Engineer: The target is a ricin-type beta-trefoil lectin domain protein from Micromonospora: MTGRASGRCLDVANPDSPDPVRLRIWDCGASRTRNQSWTFAPDGSIRLLDRCMDVLAASSDDGAAIQLTTCNTTPAQRFTFNADQQLVNASSGKCLDVVATGTSNGALVEQSTCDTSVPSQRWSRS

The starting design is an 81-residue minibinder: MDVAKQREHAKAAGRIAAGEATLAEYRRIIELAREIIADLRRLDPDDPNYTPEDREQLLREYTADLRRYQAQFREAERAAQ

Predicted starting complex, target first:
Amino acid sequence: MTGRASGRCLDVANPDSPDPVRLRIWDCGASRTRNQSWTFAPDGSIRLLDRCMDVLAASSDDGAAIQLTTCNTTPAQRFTFNADQQLVNASSGKCLDVVATGTSNGALVEQSTCDTSVPSQRWSRS
Amino acid sequence: MDVAKQREHAKAAGRIAAGEATLAEYRRIIELAREIIADLRRLDPDDPNYTPEDREQLLREYTADLRRYQAQFREAERAAQ
């Protein structure tokens, strides 16, 4: 999954670390399958290995962290692409975004109010 | 590493790229870059969010950014005279 503003991939630095692990953007790489190979499950979850993309504490706030954690059945782990290439969380109605519209390696991923004028809210699947 | 610090740095970097940064914003981003570099050097090798290889790459990138900010600040300082 690639951020359209940065050309960088949705990434987890250490996929073997205990829950939770914060999501970031990082240079795309063929050797980073365990860090960047997200699966879009039929239940609306987005998975890396055995874990799920999640909004910290099911927050509805702008700036809430997006993390990798143990899969559950809550709407905080359900995400849907809209027609504007934004990834919308079912619990908050907010969009996957990069902190401060950053494009650099290691920039953290958060949710923010959906805004089609914000290029860091646009993502491509794989 | 502090998310608030990263957020402030990224915001200032965006304004610099747009040609909109004030002298105060240049001073602040230079300070933030130095603090971020120091934080990266002190990271626990077992940090869940930064591998040793990531740390070295980020150190290179922030150091290059710091040098660029310092040069741009000197230019902006002269233009403000």

Where do they meet?

Analyst: The target offers strand residues Arg24, Trp26 and Glu110, plus surrounding loops. The binder's first helix lies against the target's Val99, Leu108 and Glu110, a binder loop reaches Arg22, and the third helix covers Arg24, Trp26, Asp27 and Asn105. All structures and binding effects here come from computation, not measurement.

Engineer: Will the target be bound less tightly after A10K?

Analyst: Yes, less tightly, the prediction says. Ala10, in the first helix, only grazes the target's Val99 and Ala100. With lysine there is no reliable pose, so I can only infer that a long, charged side chain fits poorly beside that nonpolar patch.

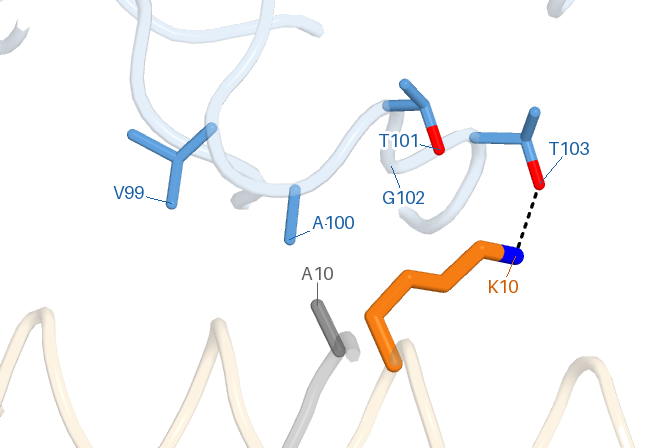
A10K near target Val99, Ala100 and Thr101, with the old side chain gray, the new one orange and target residues blue. Each close-up shows one of several predicted models, with close polar atoms joined by dashes; the text goes by what most predictions agree on, which may be fewer bonds.

Engineer: Say what P48L with L58V does to the interaction.

Analyst: It loosens the predicted interaction. In the parent, the best design so far, loop residue Pro48 skims the target's Ala13, Asn14, Ser17 and Val21, while third-helix Leu58 rests on Trp26 and Asn105. The variant's placement is uncertain. A floppier loop or valine's shorter reach could be responsible.

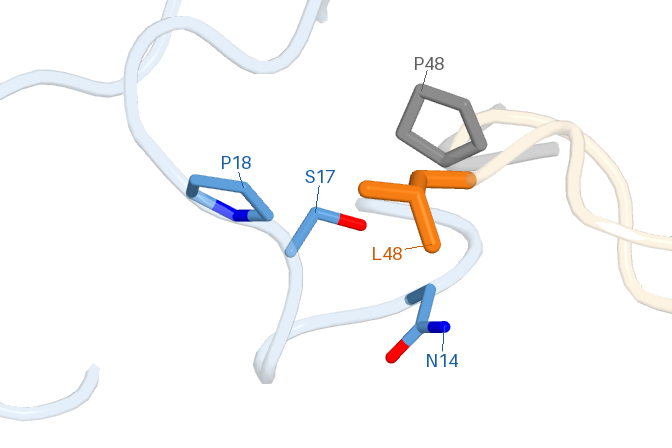
P48L beside target Asn14, Ser17 and Pro18.

Engineer: How do Q6F and R7N together look for binding?

Analyst: Very poor; modelled binding deteriorates sharply. In the first helix, Gln6 lies against the target's Leu108, and Arg7 covers Val99 while forming a salt bridge with Glu110. No dependable pose emerges for the variant. Asparagine cannot supply that charge pair, but the bulky phenylalanine may share the blame.

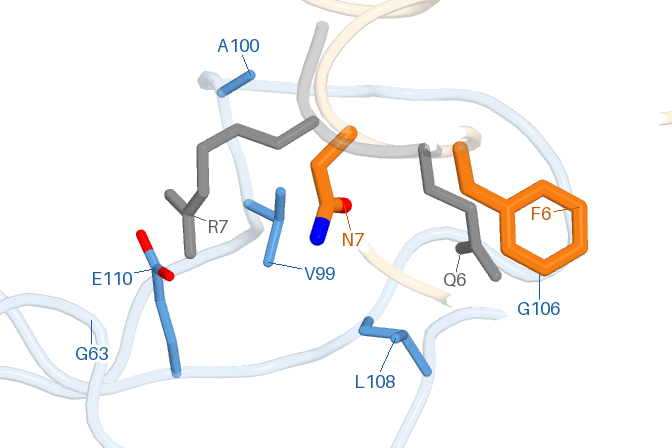
Q6F and R7N laid onto the parent's pose, near target Val99, Leu108 and Glu110.

Engineer: Does A12L with N49R bring about stronger binding than the parent's?

Analyst: No; predicted binding roughly matches it. Position 12, in the first helix, has no lasting target contact with either side chain. Loop residue Asn49 hydrogen-bonds to the backbone of the target's Arg22, whereas arginine merely brushes Ala13. Either that bond is dispensable or the two mutations offset each other.

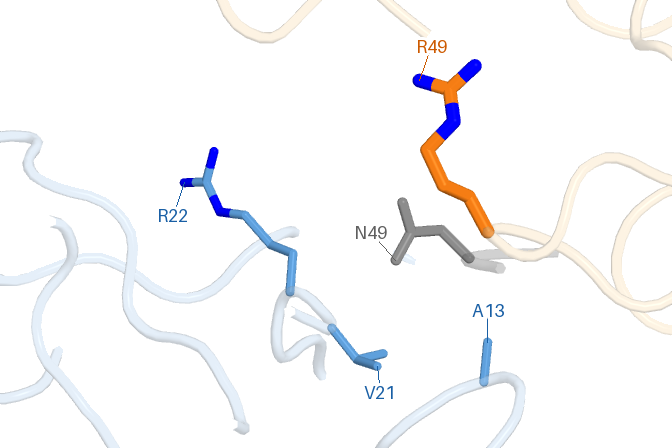
N49R near target Ala13, Val21 and Arg22.

Engineer: Is the D54G variant a stronger or weaker binder than the parent?

Analyst: Much weaker, as modelled. Asp54, in the third helix, forms a salt bridge with the target's Arg24 and leans on Trp26. Glycine has no side chain for either job and tends to destabilize helices, which plausibly explains why the variant finds no convincing pose.

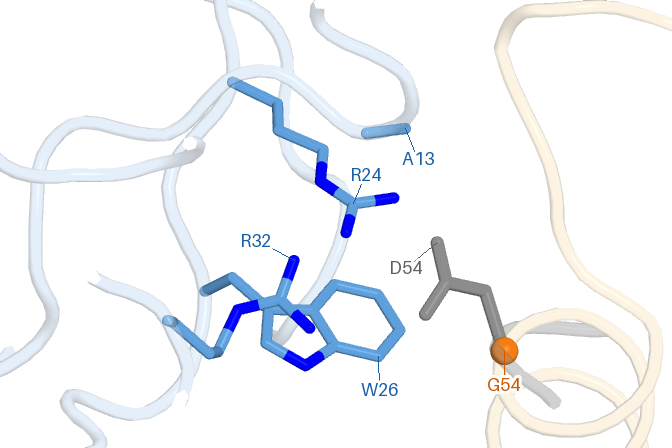
D54G laid onto the parent's pose, near target Arg24, Trp26 and Arg32.

Engineer: Q57E: good idea or bad idea for binding?

Analyst: Bad idea; predicted binding drops. Third-helix Gln57 sits on the target's Trp26 and hydrogen-bonds to Asp27. Glutamate keeps the tryptophan contact but loses the bond, probably because an acid replaces the donor facing another acid. The binder's Glu61 also ends up farther from Asp27, but any easing of that repulsion doesn't compensate.

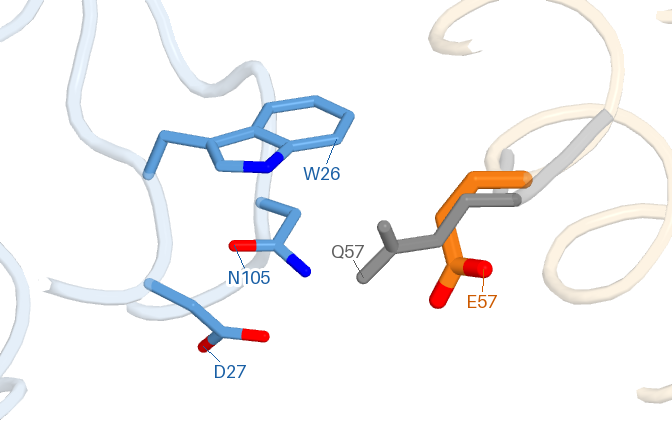
Q57E beside target Trp26, Asp27 and Asn105.

Engineer: Will the target be held less tightly after L58F?

Analyst: Yes, far less tightly in the prediction. Leu58 nestles against the target's Trp26 and Asn105, and with phenylalanine the binder cannot be placed with confidence. Both residues are hydrophobic, so shape is the likely issue. Given the earlier valine variant, this spot may be a close fit for leucine.

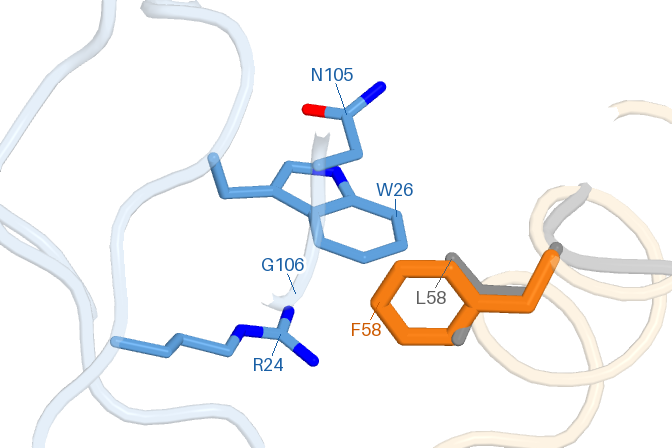
L58F laid onto the parent's pose, near target Arg24, Trp26 and Asn105.

Engineer: What does E61D do to the interaction?

Analyst: It loosens it, by the computation. Third-helix Glu61 presses against the target's Asn105 and hydrogen-bonds to it, despite lying near the like-charged Asp27. Aspartate, one carbon shorter, hardly reaches Asn105. Keeping the charge is apparently insufficient without the length.

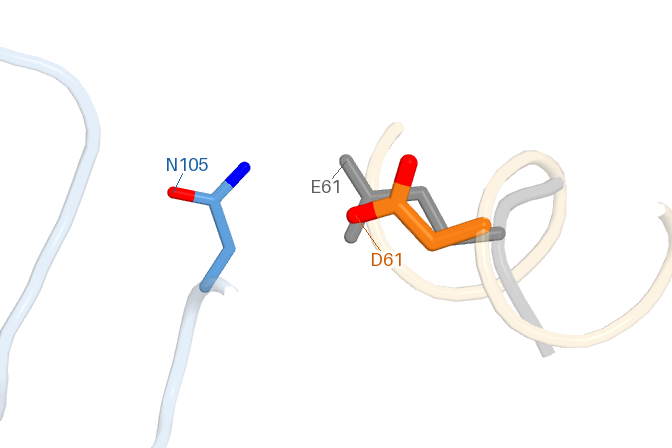
E61D beside target Asn105.

Engineer: How does R7Y with N49E look?

Analyst: Poor; predicted binding deteriorates, and the pose is uncertain. Tyrosine cannot reproduce Arg7's salt bridge with the target's Glu110, and glutamate lacks the amide that Asn49 offers to Arg22's backbone. Since the earlier variant lacking Asn49 holds level, I suspect position 7, though the pair doesn't isolate it.

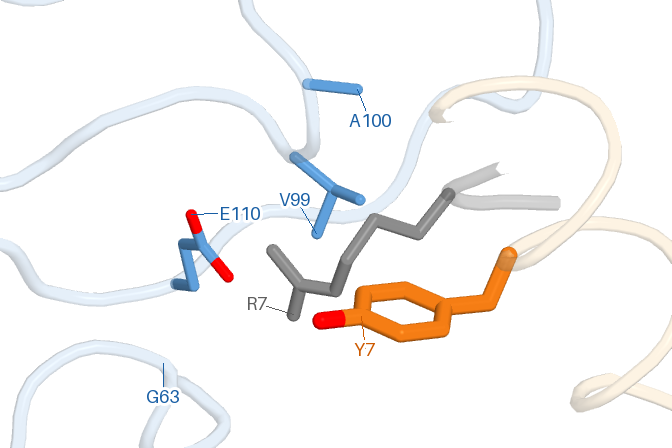
R7Y near target Val99, Ala100 and Glu110.

Engineer: Do Q6S and D54S together bring about stronger binding?

Analyst: No, modelled binding weakens greatly, and no trustworthy pose remains. Serine offers less surface than Gln6 to the target's Leu108, and has no charge to replace Asp54's pairing with Arg24. That agrees with the glycine result at position 54, although Q6S may contribute.

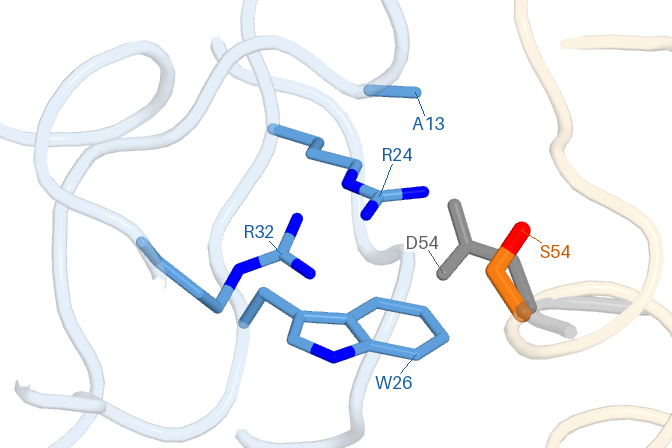
D54S laid onto the parent's pose, near target Arg24, Trp26 and Arg32.

Engineer: Is the E61Y variant stronger or weaker than the parent?

Analyst: Far weaker, in the model. Tyrosine removes the negative charge near the target's Asp27, but also replaces the carboxylate that bonds to Asn105, and the binder's position becomes doubtful. Together with the aspartate result, this suggests that Asn105 needs a partner of glutamate's particular reach and shape.

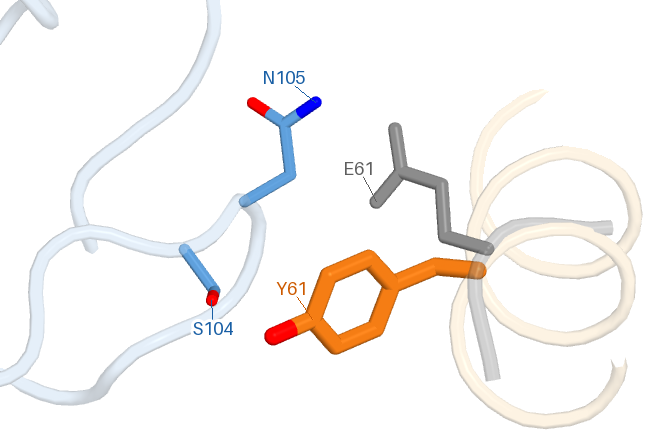
E61Y laid onto the parent's pose, beside target Ser104 and Asn105.

Engineer: Y62M with A79R: good idea or bad idea?

Analyst: Good idea; predicted affinity rises, and this variant becomes the parent. Both positions are in the third helix, and neither touches the target consistently before or after, so their contacts don't explain the gain. An effect on the binder's own fold is possible, but neither mutation can be credited alone.

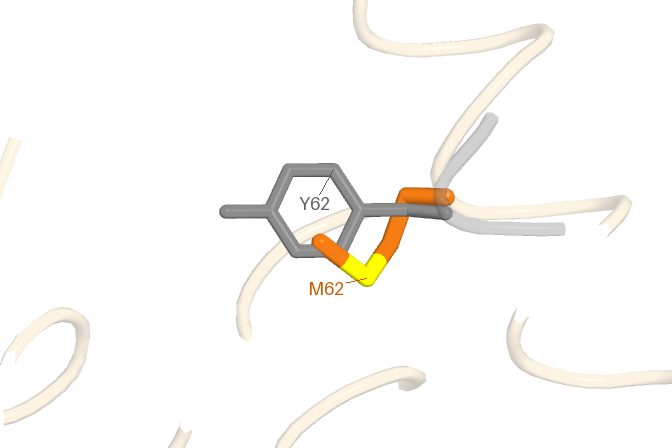
Y62M, with no target residue close enough to draw.

Engineer: Will the target be bound less tightly after P48V?

Analyst: Yes, less tightly, as computed. In the new parent, Pro48 makes a backbone hydrogen bond to the target's Asn14 and rests on Asp19. Valine trades both for contact with Ser17, and the binder's Asn49 loses its bond to Arg22. Gln57 regains a bond to Asp27, which is not enough. Proline's rigid ring probably holds this loop in shape.

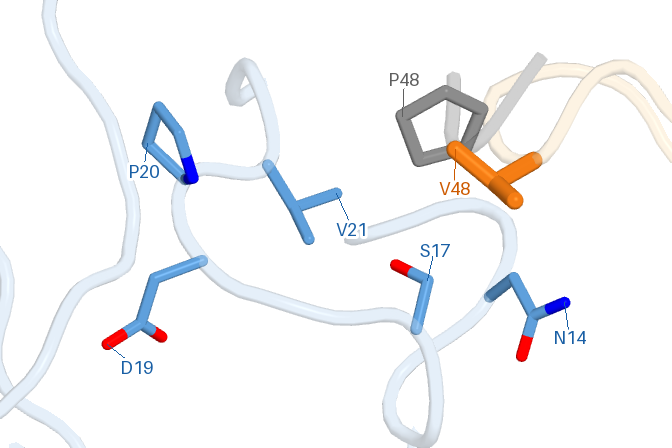
P48V near target Asn14, Ser17 and Asp19.

Engineer: Say what P48G with Y50F does to the interaction.

Analyst: It loosens the modelled interaction. Gly48 gives up the target's Asn14 and Asp19 and only skims Ser17. In the same binder loop, Tyr50 lightly touches Ala13 and Asn14, whereas phenylalanine has no stable contact. Gln6 and Arg7 gain packing on the target's Ala107 and Ala100, respectively, without making up the loss. Loop flexibility again seems plausible, though the missing hydroxyl could matter.

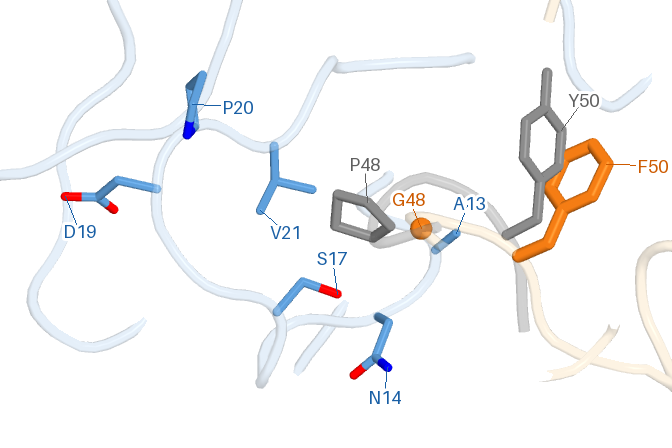
P48G and Y50F near target Ala13, Asn14, Ser17 and Asp19.

Engineer: How does E61D look on the current parent?

Analyst: Very poor; predicted binding falls steeply. Glu61's hydrogen bond to the target's Asn105 again dwindles to a faint touch, and new packing of Arg7 on Ala100 doesn't rescue it. Seeing this in two parents strengthens the inference that length matters here.

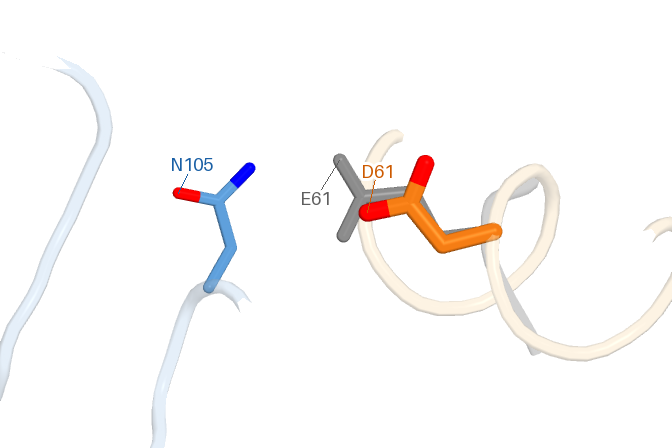
E61D next to target Asn105.

Engineer: Does R7L with Y50E bring about stronger binding?

Analyst: No, computed binding weakens a great deal. Leu7 settles on the target's Ala100, losing Val99 and the Glu110 salt bridge, and Glu50 lacks tyrosine's light contacts with Ala13 and Asn14. That outweighs new hydrogen bonds from Pro48's backbone to Ser17 and from Gln57 to Asp27, plus a salt bridge from Asp54 to the target's Arg32. Losing Arg7 is a likely cause, but it is not isolated.

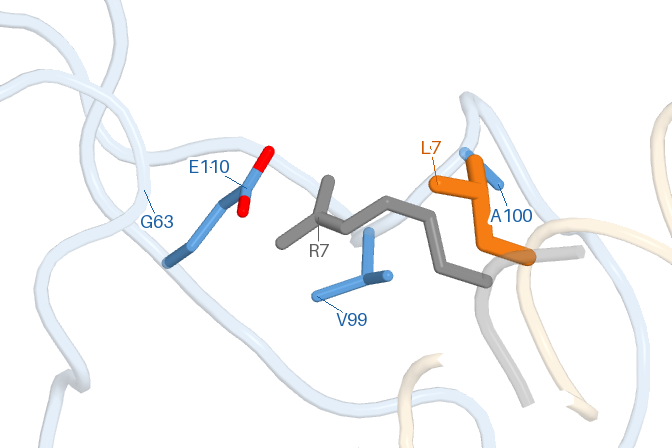
R7L near target Val99, Ala100 and Glu110.

Engineer: Is the A12L variant a stronger or weaker binder than the parent?

Analyst: Stronger, in the prediction, so it is carried forward. Leu12, like alanine, makes no sustained target contact. However, the binder's Gln6 gains a hydrogen bond to the backbone of the target's Gly106 and packs against Ala107, while Tyr50 gains a backbone hydrogen bond to Asn14. Leucine may subtly reseat the first helix and loop. Its earlier neutral showing could reflect the accompanying N49R or the different parent.

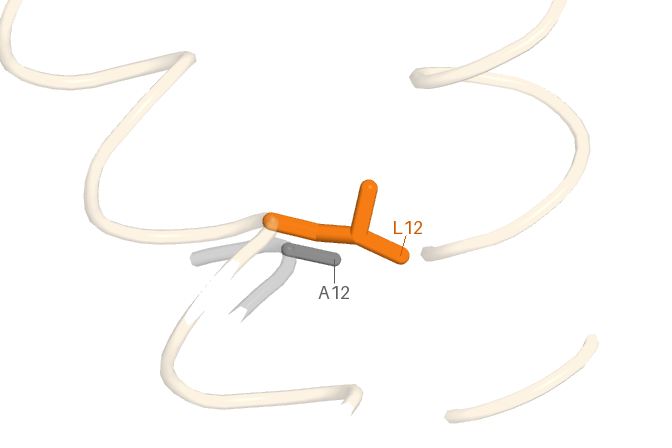
A12L, with no target residue near enough to be shown.

Engineer: Which design comes out best overall?

Analyst: The one carrying A12L, Y62M and A79R: MDVAKQREHAKLAGRIAAGEATLAEYRRIIELAREIIADLRRLDPDDPNYTPEDREQLLREMTADLRRYQAQFREAERRAQ

It is predicted to bind far better than the start, with a confidently modelled interface, although none of the three mutations makes steady contact with the target.

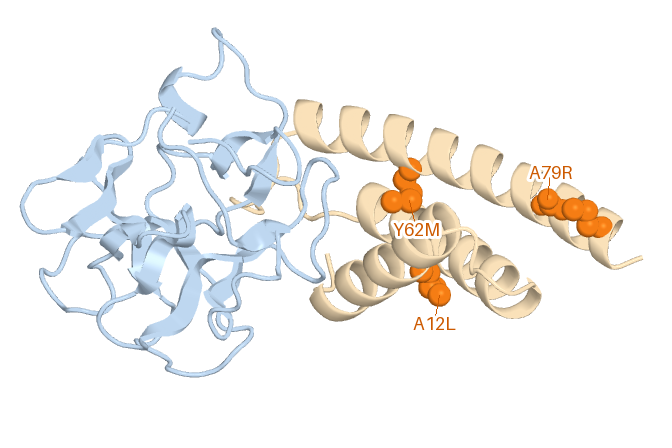
The final complex, with the target pale blue, the binder pale orange and side chains differing from the start as orange spheres.

Engineer: So what does this target want from a binder?

Analyst: The predictions favor a third helix with acidic Asp54 facing the target's Arg24, neutral Gln57 and snug Leu58 on Trp26, and full-length Glu61 reaching Asn105. On the first helix they favor a small residue at 10, Val3 against the target's Val99, Gln6 along Gly106 to Leu108, and positive Arg7 paired with Glu110. Position 3 is untested, though, and 6 and 7 change only in pairs. In the loop, they favor rigid Pro48 and, less certainly, Tyr50 beside the target's Asn14, while position 49 looks more tolerant.

They argue against lysine at 10, replacing proline at 48, removing the acid at 54, adding one at 57, an aromatic ring at 58 or 61, and shortening 61. The predicted gains come from keeping these contact residues and changing positions away from the interface.